Student: The target is a CoA-binding domain-containing protein, with this sequence: MNFKLFLDKKNVIAVVGASDNREKYGNIIYRDLRSSNYKVFPVNPKVEIVEGDKCYYTLSEIPIKVSVVNTVVPPFVTEQIVKECKELGIDKVWMQPGSESEKAIAFCKENGIDVIYENCIMTQRRLLEAEQETKTC

The starting binder is a nanobody: QVQLQESGGGLVQAGGSLRLSCAASGTILSEYSNGWYRQAPGKERELVAGIDDDDIEYYADSVKSRFTISRDNAKNTVYLQMNSLKPEDTAVYYCAAQEIGWWSTTYWGQGTQVTVSS

Tutor: Every structure and every effect on binding here is a computed prediction rather than a measurement.

Student: Does p.Asp53Gly + p.Tyr58Lys + p.Gly101Ser leave the binder's predicted affinity intact?

Tutor: No, predicted affinity drops. CDR2 loses an acid and trades an aromatic ring for a positive charge, while CDR3 gains a small polar side chain. Neither design can be placed reliably on the target, so contacts can't explain the drop. The starting design remains the reference, meaning the best so far and the one being mutated.

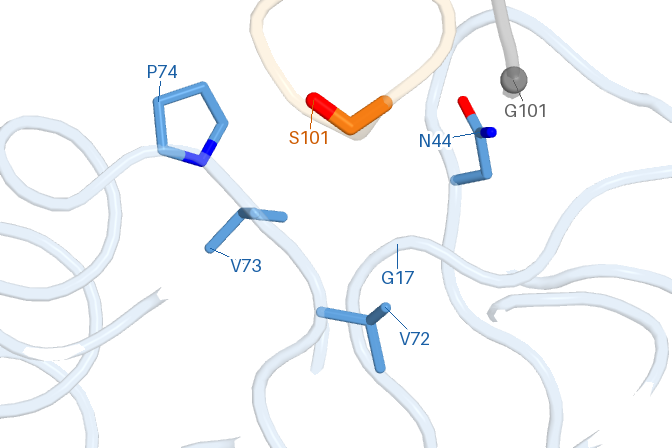
The site of p.Gly101Ser, with the old binder laid onto the new pose, the old residue gray, the new one orange, and target Asn44, Val72, Val73 and Pro74 blue. Throughout, dashed lines are the polar contacts of just the one model drawn; the text follows the consensus of the predictions, so the two can differ.

Student: What's the verdict on p.Tyr58Phe + p.Ser104Asn?

Tutor: Unfavourable, with weaker predicted binding. The CDR2 ring loses its hydroxyl, and a CDR3 serine becomes a larger amide. The binding mode is still uncertain, so the cause is unclear.

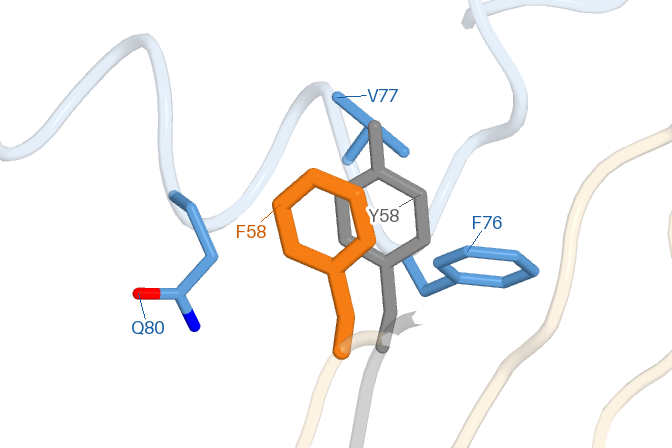
The p.Tyr58Phe mutation beside target Phe76, Val77 and Gln80.

Student: If you tried p.Gly50Pro + p.Asp53Gly + p.Ile56Val, what outcome would you anticipate?

Tutor: A decline in predicted binding. In CDR2, proline restricts the backbone, glycine loosens it and removes a charge, and valine shortens a hydrophobic side chain. There is no dependable pose to show which matters.

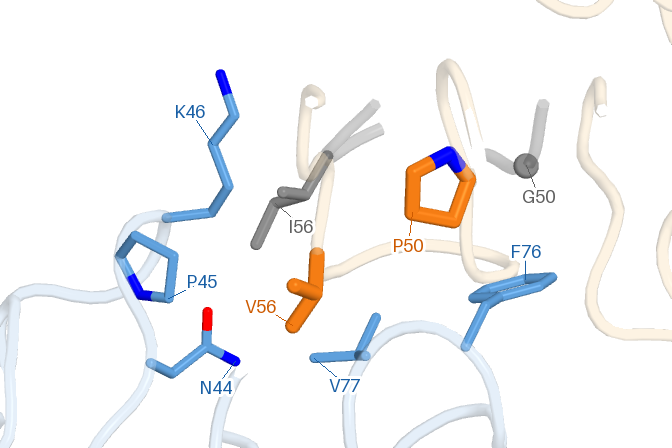
The p.Ile56Val and p.Gly50Pro mutations with target Asn44, Pro45, Lys46, Phe76 and Val77.

Student: Does p.Glu57Thr make this a weaker binder in the predictions?

Tutor: Yes, it is predicted to be weaker. A CDR2 acid becomes a shorter, neutral residue, but with the placement unresolved I can't tie that to a contact.

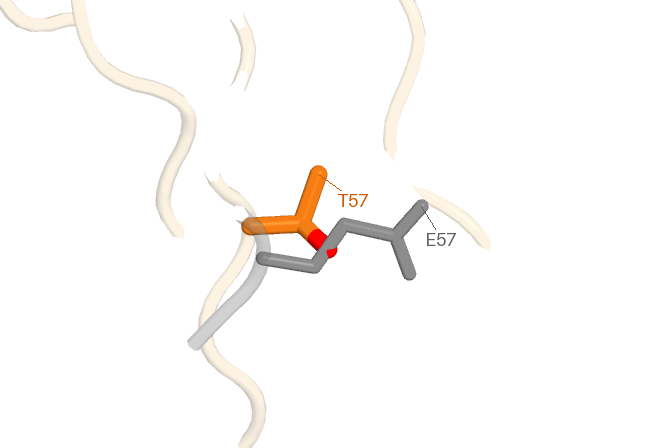
The p.Glu57Thr mutation, with no target residue near enough to draw.

Student: Is predicted affinity intact after p.Glu99Arg?

Tutor: It actually increases in the prediction, and this variant becomes the reference. With this CDR3 charge reversed, the binder takes up a definite position. Yet Arg99 only grazes target Gly98, so direct contact explains little. The benefit may come from overall charge or the shape of the loop.

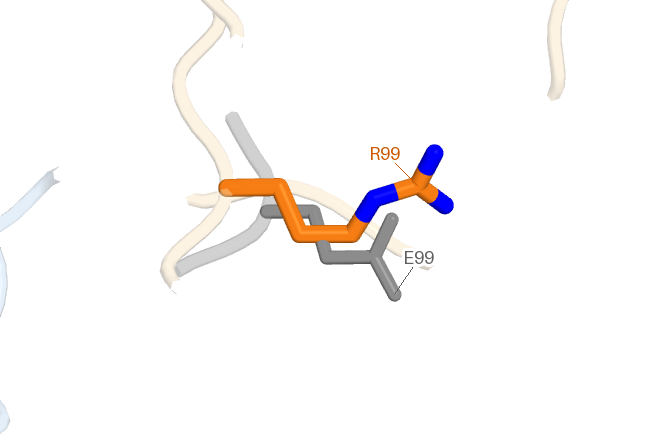
The p.Glu99Arg mutation, with no target residue near enough to draw.

Student: With Arg99 in place, what's the verdict on p.Ile56Leu + p.Tyr58Asn?

Tutor: Unfavourable: modelled binding weakens. In the reference's CDR2, Ile56 rests against target Lys46, and Tyr58 against target Phe76 and Val77. The variant has no reliable pose. A small polar asparagine may cover that hydrophobic patch poorly, though the leucine could also contribute.

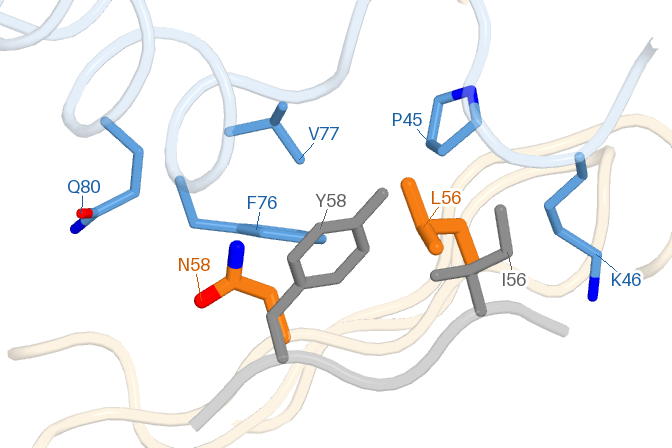
The p.Tyr58Asn and p.Ile56Leu mutations with target Lys46, Phe76, Val77 and Gln80.

Student: What would you anticipate from p.Tyr58Ile + p.Ile100Leu?

Tutor: A predicted decline. Besides losing the ring against target Phe76 and Val77, the binder changes CDR3's Ile100, which nestles among target Val72, Val73, Gln96 and Gly98. The placement becomes uncertain. Both replacements are hydrophobic, so shape may be the issue.

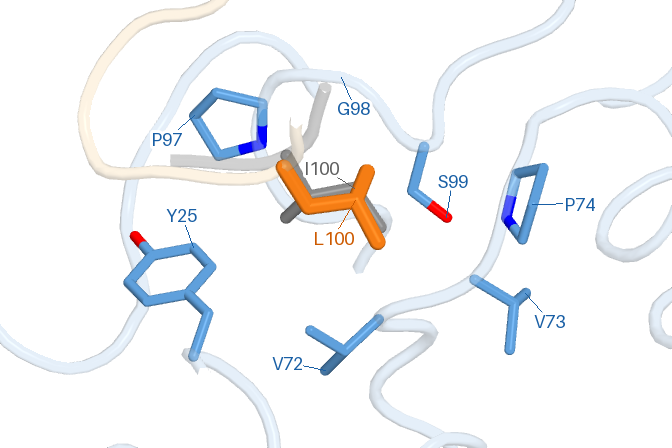
The p.Ile100Leu mutation among target Tyr25, Val72, Val73 and Gly98.

Student: Is p.Asp52Glu + p.Tyr58Asp expected to weaken binding?

Tutor: Yes, predicted binding is far weaker. In the reference, CDR2's Asp52 lies against target Pro74, close to the patch that binder Tyr58 covers. The variant can't be placed with confidence. Lengthening one acid and adding another plausibly brings too much charge to a nonpolar surface.

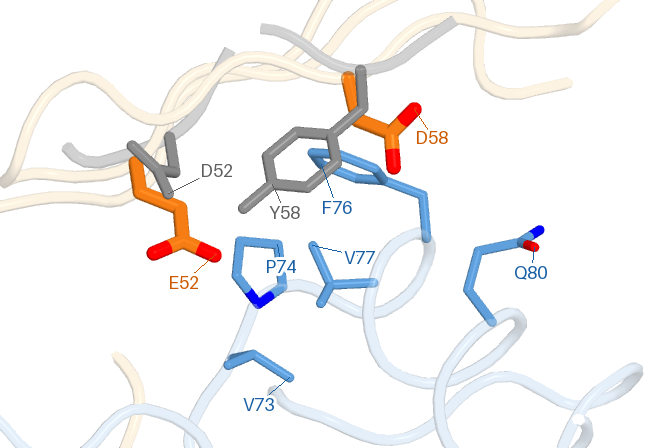
The p.Tyr58Asp and p.Asp52Glu mutations with target Pro74, Phe76, Val77 and Gln80.

Student: Does p.Tyr58Ile + p.Gly101Ser + p.Trp102Gln leave modelled affinity intact?

Tutor: Yes, modelled affinity is about the same, so the reference stays. Binder Ile58 keeps target Phe76 and exchanges Val77 for Gln80. In CDR3, Ser101 preserves glycine's backbone hydrogen bonds to target Gln96 and Pro97. Gln102 still touches target Tyr25 and Cys120, and loses tryptophan's hydrogen bond to Tyr25 and contact with Met122, but bonds to Thr123. Gains elsewhere, including a hydrogen bond from binder Ser104 to target Glu100, may offset the losses. In this combination, neither aromatic residue is indispensable.

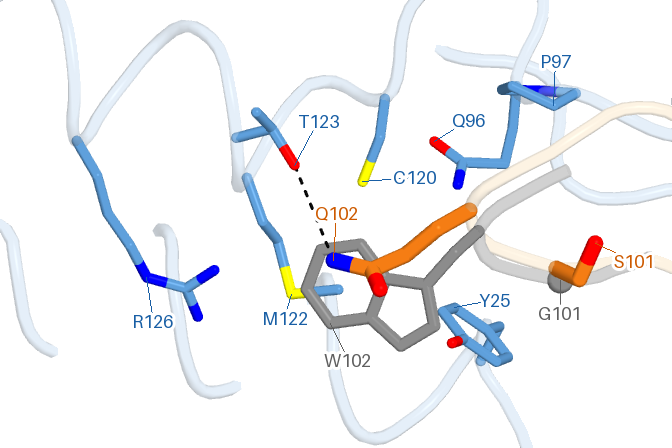
The p.Trp102Gln and p.Gly101Ser mutations with target Tyr25, Gln96, Pro97, Cys120, Met122 and Thr123.

Student: What's the verdict on p.Ser33Leu + p.Ser104Tyr?

Tutor: Strongly unfavourable, with much weaker predicted binding. CDR1's Ser33 sits against target Pro74, while CDR3's Ser104 just brushes target Pro97, Gly98 and Glu100. Enlarging both leaves no trustworthy pose, perhaps because one or both sites lack room.

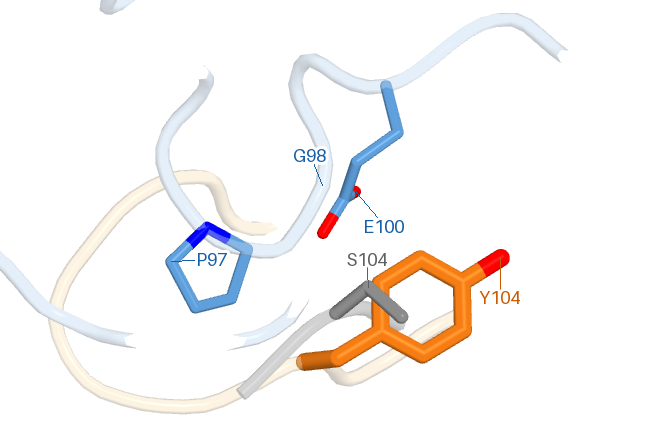
The p.Ser104Tyr mutation beside target Pro97, Gly98 and Glu100.

Student: If you tried p.Asn34Leu + p.Ile56Thr, what would you anticipate?

Tutor: An improvement in predicted binding, and both mutations join the reference. CDR1 position 34 only skims target Phe76 before and after. Binder Thr56 keeps the contact with target Lys46 and adds a hydrogen bond to it, while binder Asp54 switches its salt bridge from target Lys24 to Lys46. Polar partners probably suit that lysine, although Leu34's share can't be separated.

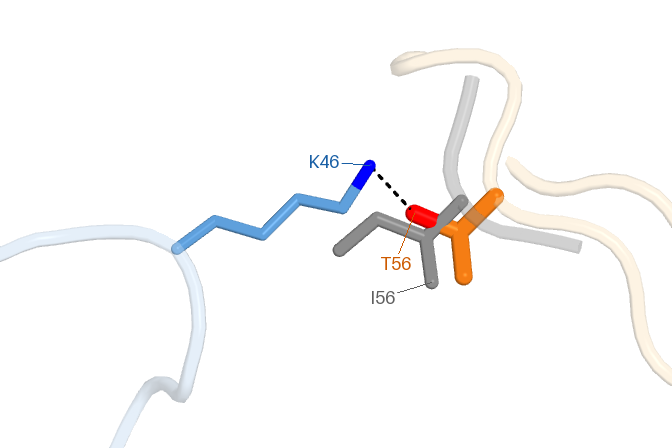
The p.Ile56Thr mutation beside target Lys46.

Student: Does p.Ser33Ile + p.Trp102Asp make for a weaker predicted binder?

Tutor: Yes, far weaker in the prediction. The reference has Ser33 against target Pro74, and Trp102 hydrogen-bonded to target Tyr25 while covering Tyr25, Cys120 and Met122. The variant's position is unresolved. Crowding at 33, a charge beside those largely nonpolar residues, or both could be responsible.

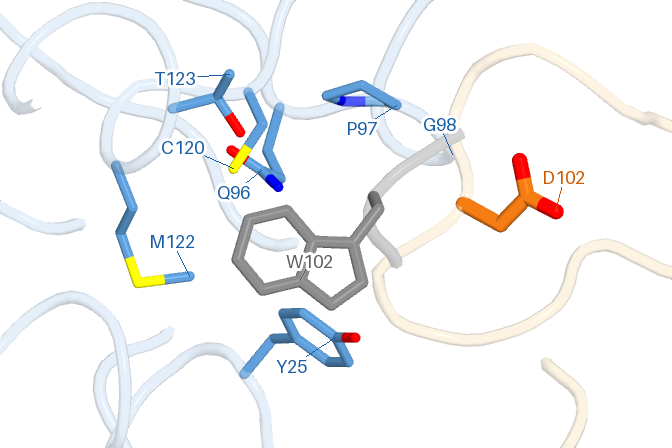
The p.Trp102Asp mutation, with the variant laid onto the earlier design's pose, near target Tyr25, Cys120 and Met122.

Student: Does computed affinity stay intact with p.Asp53Phe + p.Gly101Ile?

Tutor: No, computed affinity falls sharply, and no clear pose emerges. Phenylalanine can't form the salt bridge that CDR2's Asp53 makes with target Lys24. Binder Gly101 makes backbone hydrogen bonds to target Gln96 and Pro97, and a branched side chain might obstruct that close approach.

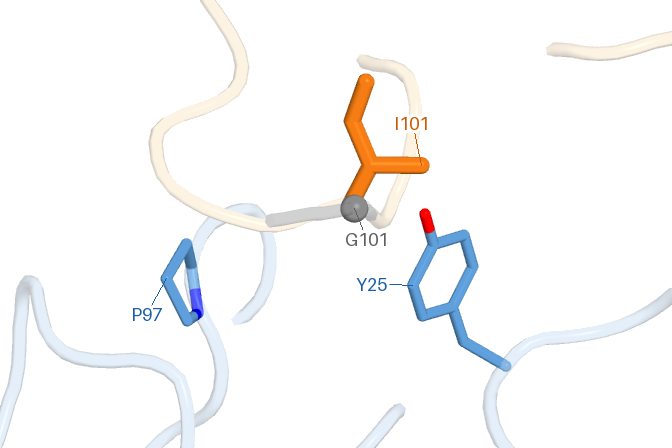
The p.Gly101Ile mutation, with the variant laid onto the earlier design's pose, near target Tyr25 and Pro97.

Student: What's the verdict on p.Gln98His + p.Trp102Pro?

Tutor: Very favourable: predicted binding improves greatly, and both CDR3 mutations are carried forward. Binder Gln98 touches target Pro75, whereas His98 also reaches Phe76. Binder Pro102 stays against target Tyr25 but gives up the hydrogen bond and the contacts with Cys120 and Met122. The histidine ring may pack better, and proline may stiffen the loop in a useful shape, but contacts alone don't account for so large a gain.

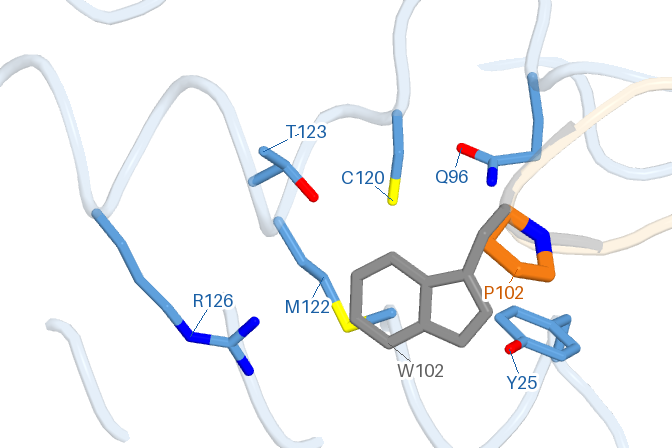
The p.Trp102Pro mutation with target Tyr25, Gln96, Cys120 and Met122.

Student: What outcome would you anticipate for p.Ser33Gly?

Tutor: A decline in modelled binding. Serine sits against target Pro74, while glycine makes only glancing contact with Pro74 and Phe76. Binder Ile100 now reaches Pro74, but binder Ser104 loses the hydrogen bonds it makes in the reference to target Glu100 and the Gly98 backbone. This lone mutation suggests that the small CDR1 side chain supplies packing and helps position CDR3.

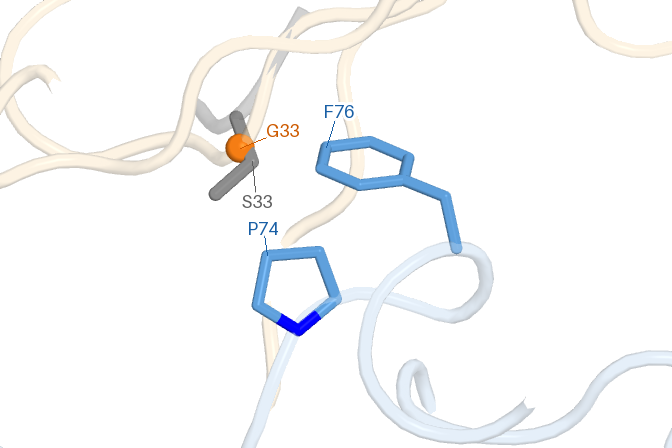
The p.Ser33Gly mutation beside target Pro74 and Phe76.

Student: Does p.Asp52Leu + p.Ile100Val + p.Ser104Ala weaken predicted binding?

Tutor: No, it is predicted to be stronger, and this becomes the reference. Binder Asp52 by now hardly meets target Pro74, whereas Leu52 lies against Pro74, Phe76 and Val77, a plausible hydrophobic match. Val100 keeps isoleucine's contacts with target Tyr25, Val72, Val73, Gly98 and Ser99, losing Gln96. Ala104 trades serine's hydrogen bonds for packing against target Pro97. Neighbours adjust too: binder His98 gains target Pro74, for example, and binder Gly101 loses its bond to target Gln96. No single mutation can take the credit.

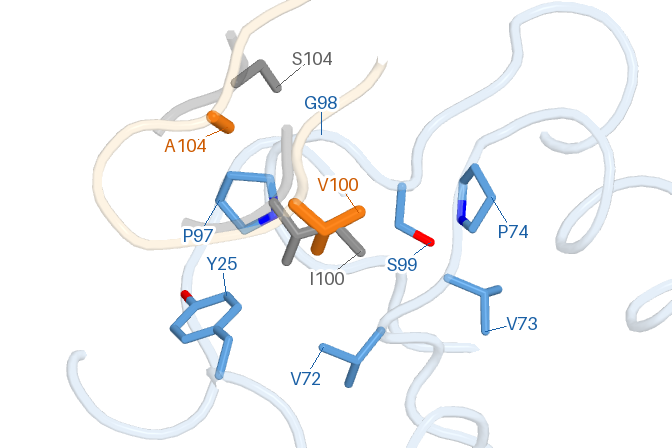
The p.Ile100Val and p.Ser104Ala mutations with target Tyr25, Val72, Val73, Pro97 and Gly98.

Student: Does p.Ser33Tyr + p.Tyr58Leu + p.Gly101Arg leave predicted affinity intact?

Tutor: No, predicted affinity drops steeply. In the reference, Ser33 meets target Pro74, Tyr58 covers target Phe76, Val77 and Gln80, and Gly101 lightly touches target Tyr25 and Pro97. The variant can't be positioned reliably. Bulk at the two small positions is a likely cause, though losing the ring may add to it.

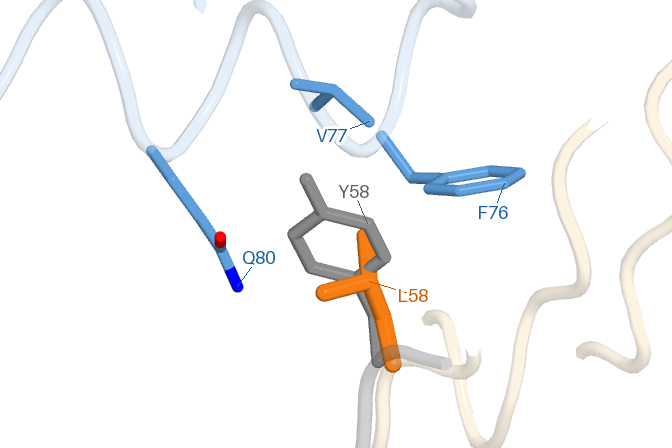
The p.Tyr58Leu mutation beside target Phe76, Val77 and Gln80.

Student: What's the verdict on p.Val100Ala?

Tutor: Very unfavourable, with far weaker predicted binding. Alanine retains only target Gly98, losing Tyr25, Val72, Val73 and Ser99. As the sole mutation, it suggests that this CDR3 position needs enough hydrophobic volume to fill the space between those target loops.

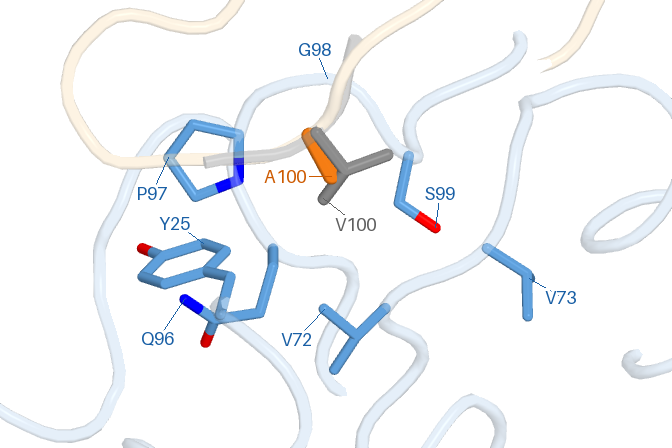
The p.Val100Ala mutation among target Tyr25, Val72, Val73, Gly98 and Ser99.

Student: Which design is best overall?

Tutor: The one carrying p.Asn34Leu + p.Asp52Leu + p.Ile56Thr + p.Gln98His + p.Glu99Arg + p.Ile100Val + p.Trp102Pro + p.Ser104Ala. It has a confidently modelled interface and is predicted to bind far better than the start. Its sequence is: QVQLQESGGGLVQAGGSLRLSCAASGTILSEYSLGWYRQAPGKERELVAGILDDDTEYYADSVKSRFTISRDNAKNTVYLQMNSLKPEDTAVYYCAAHRVGPWATTYWGQGTQVTVSS

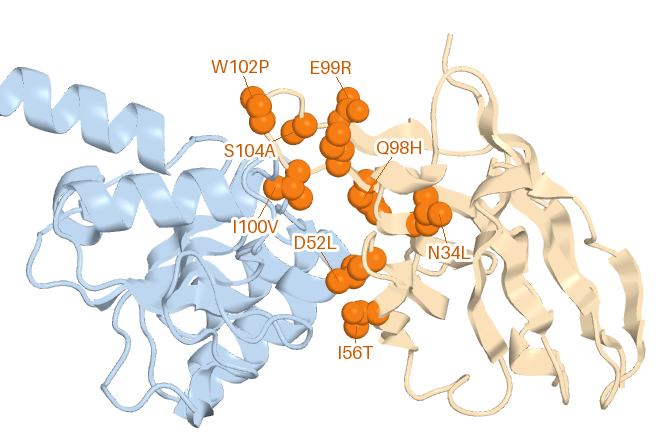
The whole final complex, with the target pale blue, the binder pale orange and side chains that differ from the start as orange spheres.

Student: So what does this target want from a binder?

Tutor: The predictions favour covering the target's nonpolar stretch from Pro74 to Val77 with hydrophobic or ring-shaped side chains: binder Leu52, Tyr58, His98 and framework Leu47. In CDR3, they favour valine at 100 between the target loops, with Pro102 against target Tyr25 and Ala104 against target Pro97. The target's lysines take polar partners: binder Asp53 for Lys24, Asp54 and Thr56 for Lys46, and a backbone hydrogen bond between framework Arg45 and Lys103.

Single mutations give the clearest support to Ser33, Arg99 and Val100, while the other gains come in groups. The predictions disfavour shrinking binder position 33 or 100. Less certainly, because those mutations come with others, they also disfavour bulk at 33, 101 or 104, and acids at 58 or 102, where the target's surface is largely nonpolar.